The target was Protein S100, with the sequence: MSHPTETERCIESLIAVFQRYAGRNRKNNTLSKTEFLAFMNTELAAFTKNQKDPGVLDRMMKKLDLNCDGQLDFQEFLNLIGGLAVACHESFLSAPQKHI

The starting antibody Fv, numbered sequentially along each chain, was: VH: QVQLQQSDAELVKPGASVKISCKASGYTFTNYATHWAKQKPEQGLEWIGYIWVGRGTIKYNEKFKGKATLTADKSSSTAYMQLNSLTSEDSAVYFCKRPAGNHWGQGTTLTVSS VL: DIQMTQSPASLSVSVGETVTITCRASENIGEGLAWYQQKQGKSPQLLVYAADLLEDGVPSRFSGSGSGTQYSLKINSLQSEDFGSYYCQHSYQGTRTFGGGTRLEIK

All structures and binding effects described here were predicted by computation, and none was measured.

The first design combined heavy A33V with light Q93L. Heavy A33 in CDR-H1 had grazed target N67, and light Q93 in CDR-L3 had rested against target N28. With these changes introduced, the predicted affinity fell. No reliable binding mode emerged, so the contacts offered no explanation, and the starting sequence remained the parent.

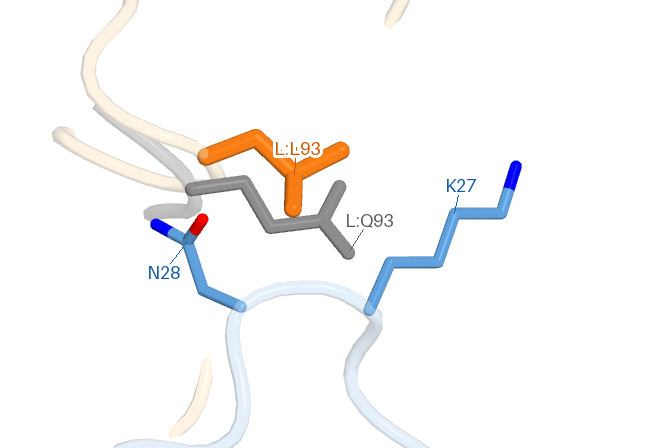
Light Q93L near target K27 and N28, with the old side chain in gray, the new one in orange and target residues in blue. Dashes in these pictures mark polar contacts in a single prediction; a bond that most other predictions lack is treated as absent in the text.

Light D52Y and light Y92K were tested next. Light D52 in CDR-L2 had formed a salt bridge with target K33, while light Y92 in CDR-L3 had lain against target R26 and N28 and hydrogen-bonded to the K27 backbone. The pair impaired predicted binding. The complex could not be modelled confidently, but losing a salt bridge and placing lysine beside basic residues were both plausible costs.

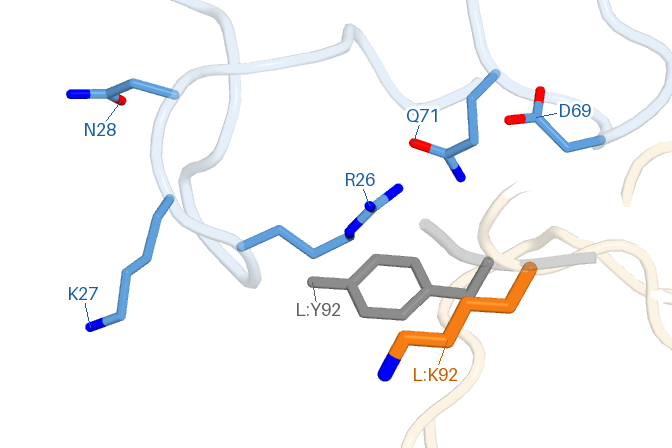
Light Y92K with target R26, K27 and N28.

Light G30S and light A50K enlarged two small residues. Light G30 in CDR-L1 had brushed target R26, S32, K33, G70 and Q71, and light A50 in CDR-L2 had brushed target K33 and G70. For this pair, predicted binding got worse. The binder's placement was uncertain, although the new lysine may have been crowded or repelled by target K33.

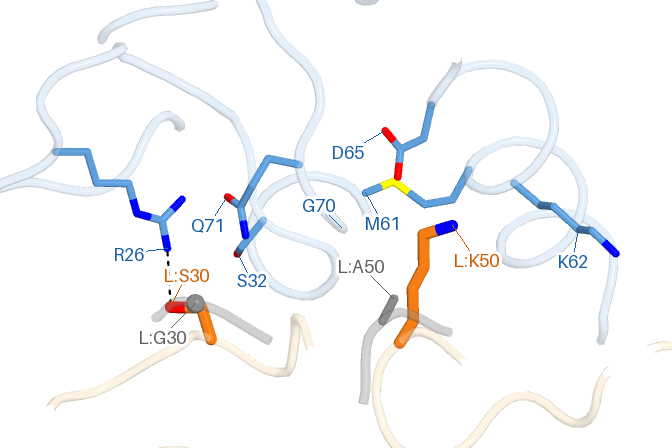
Light A50K and light G30S with target S32, K62, G70 and Q71.

Light Y49H was paired with light R96E. Light Y49, a framework residue, had contacted target K62, D65, C68 and G70, with a hydrogen bond to D65. Light R96 in CDR-L3 had bonded to the target N67 backbone and leaned on D69. With both replaced, the computed affinity dropped. No dependable structure resulted, but glutamate could not donate arginine's hydrogen bond and would have brought like charge toward target D69.

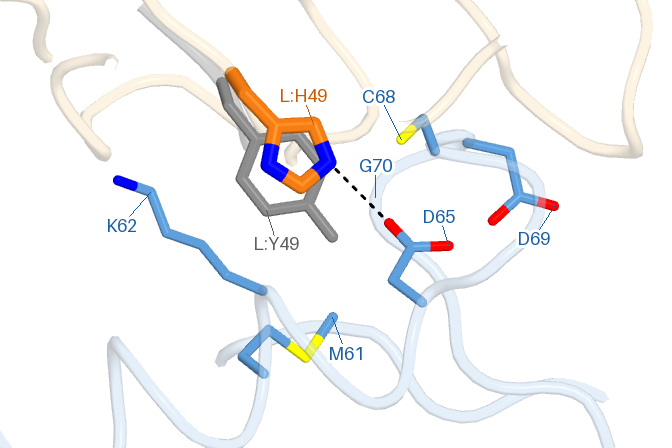
Light Y49H with target K62, D65, C68 and G70.

Heavy Y50L was combined with light Y49R. Heavy Y50 in CDR-H2 had only skimmed target N67, whereas light Y49 had spanned target K62, D65, C68 and G70. This combination left predicted binding about the same, and the parent sequence was kept. Heavy L50 found no lasting contact, while light R49 lay against target K62 and C68 and bonded to the K62 and D65 backbones. Light D56 gained a salt bridge to target K62 as heavy R55 lost one to target E76, so gains and losses may have cancelled.

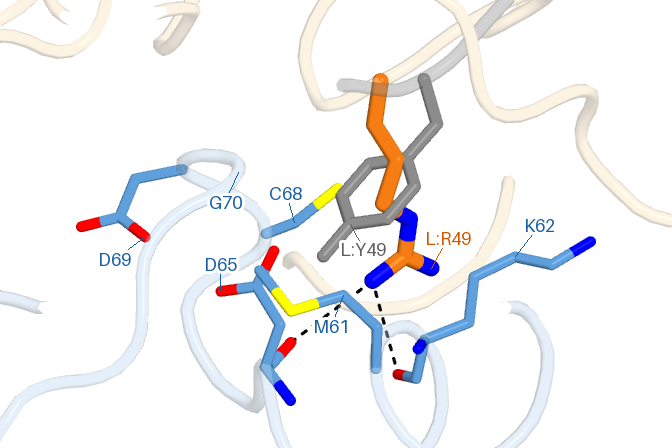
Light Y49R with target K62, D65 and C68.

The following design carried heavy A100L and light Q93T. Heavy A100 in CDR-H3 had made marginal contact with target L66 and C68, and light Q93 had touched target N28. In this case, predicted binding weakened. Without a trustworthy model of the complex, the loss could not be traced to either change.

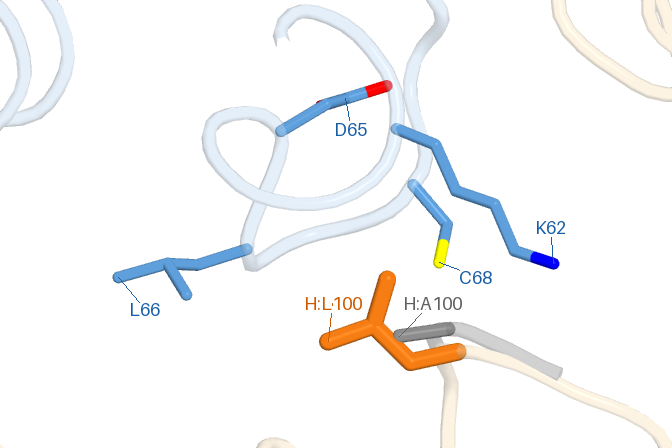
Heavy A100L with target L66 and C68.

Light Y92E and light R96W both altered CDR-L3. Light Y92 had engaged target R26, K27 and N28, and light R96 had engaged target N67 and D69. With these substitutions, the predicted affinity declined. The binding mode was unresolved, though removing the aromatic ring or the arginine's backbone hydrogen bond could have contributed.

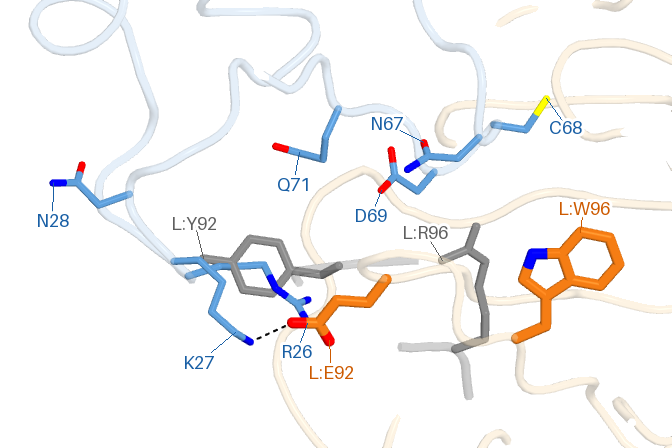
Light Y92E and light R96W with target R26, N28, N67 and D69.

Heavy A100R was tested with light Y92W. The alanine had sat at the edge of target L66 and C68, and the tyrosine had covered target R26 and N28. The pair improved predicted binding and gave the new parent sequence. Heavy R100 extended along target L66 and C68 and bonded to the K62 backbone, while light W92 lay against target R26 and Q71. Light D56 gained a salt bridge to target K62, although hydrogen bonds from light I29 to target Q71 and light Y49 to target D65 disappeared. Arginine's reach and the broader ring may both have helped.

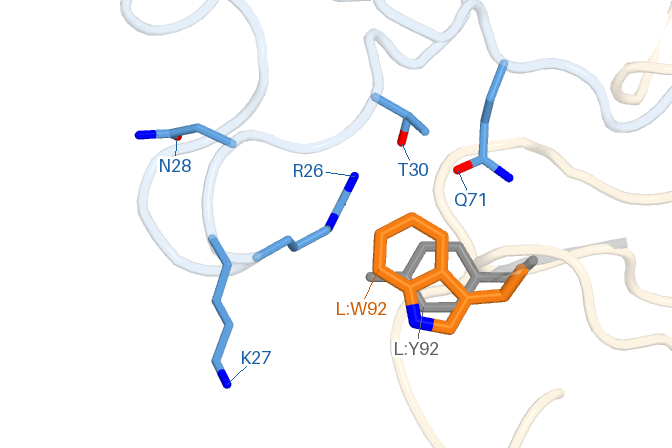
Light Y92W with target R26, N28 and Q71.

Heavy R55N and light A50S were then made in this parent. Heavy R55 in CDR-H2 had formed salt bridges with target D73 and E76 and a hydrogen bond with Q75, whereas light A50 had lightly touched target K33 and G70. Here, predicted binding got far worse, and no credible complex was obtained. The shorter, neutral asparagine could not preserve the salt bridges, a likely cause, although the serine's effect was not isolated.

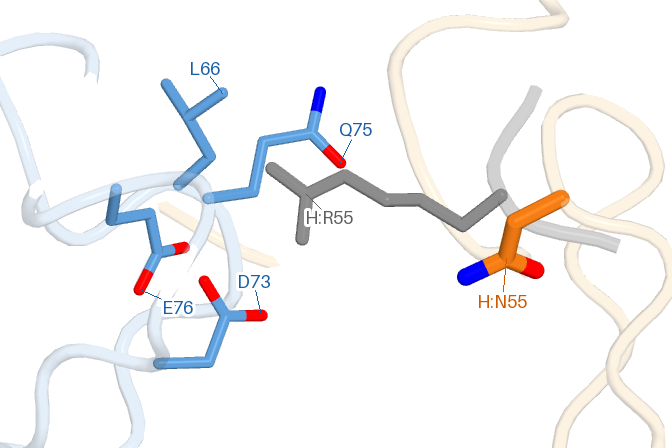
Heavy R55N, overlaid on the parent's pose, with target D73, Q75 and E76.

Heavy W52Q and light W92Q each replaced a tryptophan. Heavy W52 in CDR-H2 had covered target L66 and N67, and light W92 had covered target R26 and Q71. With the glutamines introduced, the computed affinity fell sharply. The binder could not be placed reliably, perhaps because flexible polar side chains were poor substitutes for broad, flat rings.

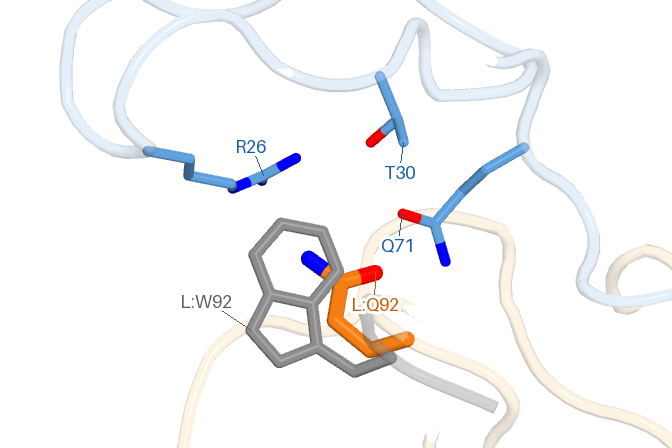
Light W92Q, overlaid on the parent's pose, with target R26 and Q71.

Light N28D and light Y49E added two acidic residues. Light N28 in CDR-L1 had no persistent target contact in this parent, and light Y49 had rested on target K62 and C68. These changes impaired predicted binding. Light D28 remained unengaged, and light E49 kept target K62 but lost C68. Reduced coverage and negative charge near target D65 were possible reasons.

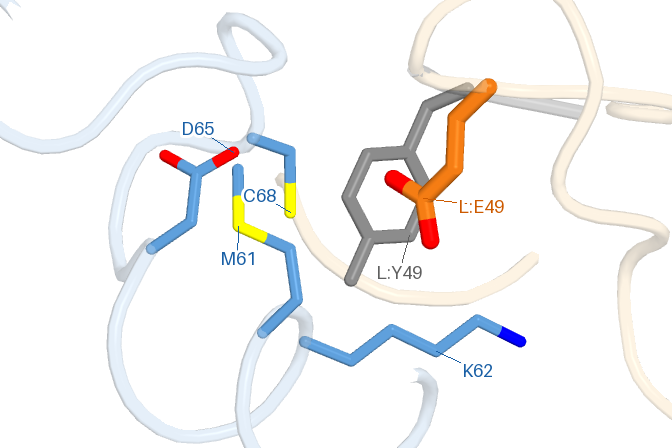
Light Y49E with target K62, D65 and C68.

Light E31N was combined with light W92T. Light E31 in CDR-L1 had hydrogen-bonded to target T34, and light W92 had contacted target R26 and Q71. For this design, predicted binding became much weaker. No firm structure was available, but the result again suggested a need for an aromatic ring at light 92, with the caveat of a simultaneous change.

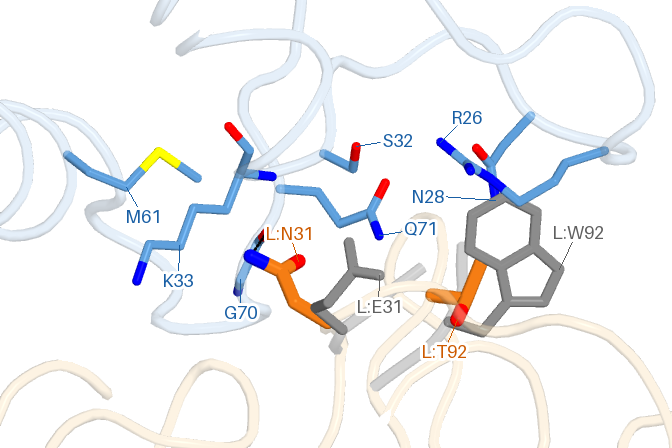
Light E31N and light W92T with target R26, S32, K33 and Q71.

Light Y49F, made alone, removed the hydroxyl from the ring that had lain against target K62 and C68. With this change introduced, the predicted affinity rose, and the design became the parent sequence. Light F49 kept both contacts and added target D65, while light L46 reached target C68 and light W92 lost target R26. The hydroxyl had already lost its hydrogen bond to target D65, so removing it may have avoided burying an unpaired polar group.

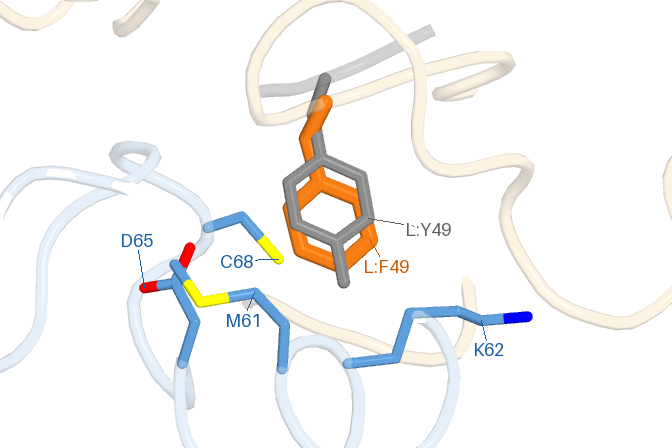
Light Y49F with target K62, D65 and C68.

Light A50T was also tested alone, at the alanine that had just reached target K33 and G70. It impaired predicted binding. The threonine pressed more closely on both residues, but light L46 lost target C68 and light F49 lost target D65. The branched side chain probably displaced its neighbours, in keeping with the losses in the lysine and serine designs at this position.

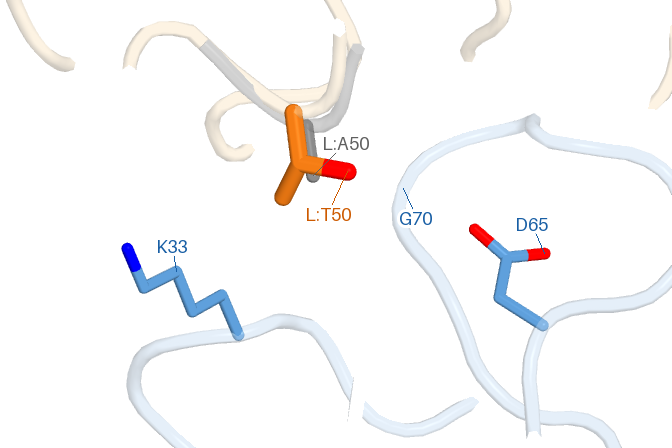
Light A50T with target K33, D65 and G70.

Heavy R100W replaced the arginine that had contacted target K62, L66 and C68 and bonded to the K62 backbone, despite the lysine's like charge. With tryptophan there, predicted binding got far worse, leaving no reliable model. Together with the earlier leucine design, this suggested that the site rewarded a long, flexible hydrogen-bond donor more than hydrophobic bulk.

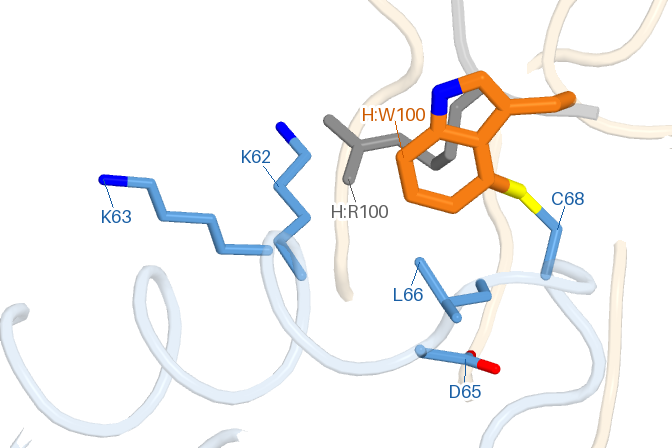
Heavy R100W with target K62, D65, L66 and C68.

Heavy W52N was paired with heavy P99S. Heavy W52 had lain over target L66 and N67, and heavy P99 in CDR-H3 had adjoined target N67. With both changes introduced, the computed affinity dropped steeply, and the binding mode was undetermined. As in the glutamine design, loss of the heavy W52 ring was a plausible cause, though it was not tested separately.

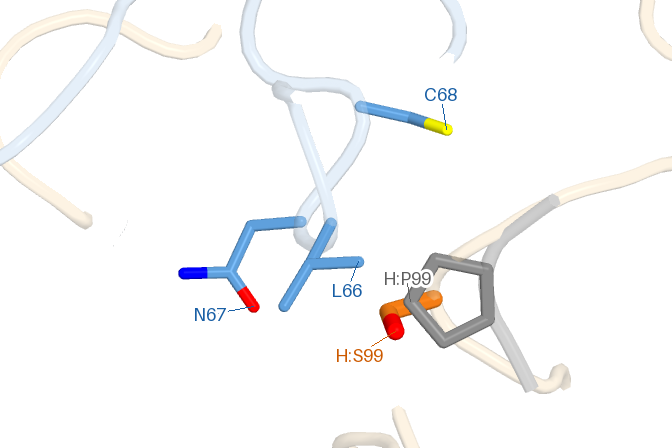
Heavy P99S with target L66, N67 and C68.

Heavy P99G was combined with light L53W. The proline had touched target N67, and light L53 in CDR-L2 had contacted target D58, M61 and K62. The pair improved predicted binding and was carried forward. Light W53 spread across target K33, M61 and K62, while heavy G99 only skirted target L66, N67 and C68. Heavy R100 gained a hydrogen bond to the target D65 backbone and the light A50 backbone bonded to target K33, although light E31 lost its bond to target T34. The larger ring may have covered the helical surface better, and glycine may have let CDR-H3 adjust.

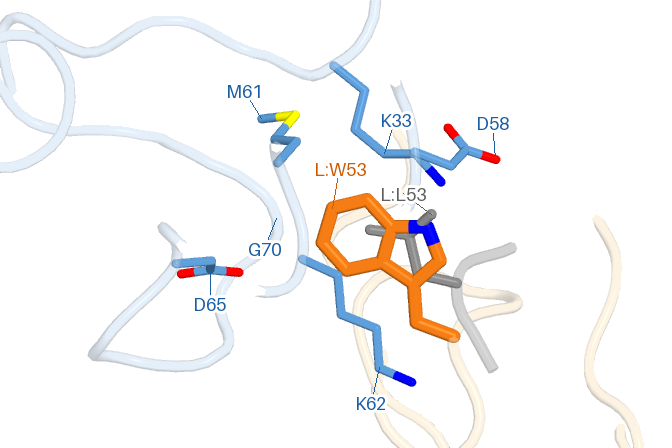
Light L53W with target K33, D58, M61 and K62.

Heavy G56N in CDR-H2 and light G30D in CDR-L1 replaced glycines that had no stable target contact in this parent. For this pair, predicted binding got better, and both changes were retained. Heavy N56 remained unengaged, whereas light D30 formed a salt bridge with target R24 and hydrogen bonds with S32 and T34. The carboxylate was the likelier contributor, supplying a charge that the earlier serine lacked, but neither change was isolated.

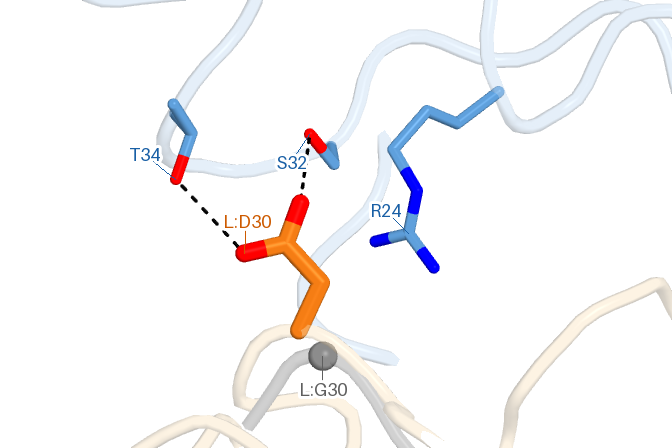
Light G30D with target R24, S32 and T34.

This design was the best overall and was predicted to bind far better than the starting sequence, with a confidently modelled interface. It carried heavy G56N, P99G and A100R and light G30D, Y49F, L53W and Y92W.

Its sequence was: VH: QVQLQQSDAELVKPGASVKISCKASGYTFTNYATHWAKQKPEQGLEWIGYIWVGRNTIKYNEKFKGKATLTADKSSSTAYMQLNSLTSEDSAVYFCKRGRGNHWGQGTTLTVSS VL: DIQMTQSPASLSVSVGETVTITCRASENIDEGLAWYQQKQGKSPQLLVFAADWLEDGVPSRFSGSGSGTQYSLKINSLQSEDFGSYYCQHSWQGTRTFGGGTRLEIK

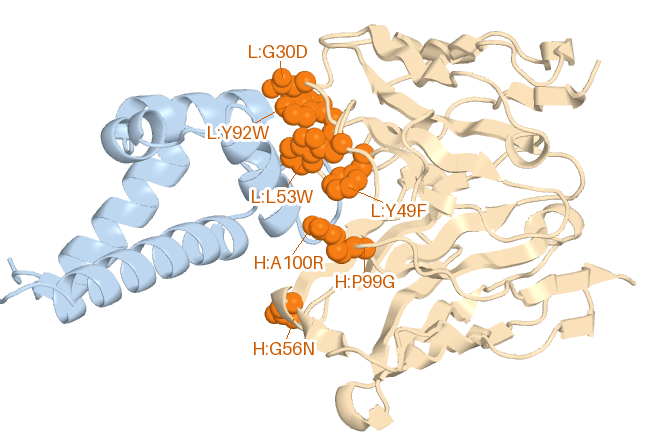
The final complex, with the target in pale blue, the binder in pale orange and side chains that differ from the start as orange spheres.

Overall, the predictions favored a binder that gripped the target's D65 to D73 loop and matched the charges around it. Arginine suited heavy 55, opposite target D73 and E76, and heavy 100 and light 96, where it bonded to the target backbone. Heavy H35 supplied a hydrogen bond to target N67. Acidic residues suited light 30, facing target R24, light 31 and 52, facing target K33, and light 56, facing target K62.

Aromatic rings were favored between these polar contacts: heavy Y32 and W52 at target L66, light F49 at target K62 and C68, light W53 across target K33, D58, M61 and K62, and light W92 at target R24, N25, S32 and Q71. The predictions argued against enlarging light A50, placing an acid at light 49 or 96, putting hydrophobic bulk at heavy 100, removing the charge at heavy 55, or exchanging the rings at heavy 52 and light 92 for smaller polar groups. Most of these preferences came from paired changes, and only those at light 49, light 50 and heavy 100 had support from single substitutions.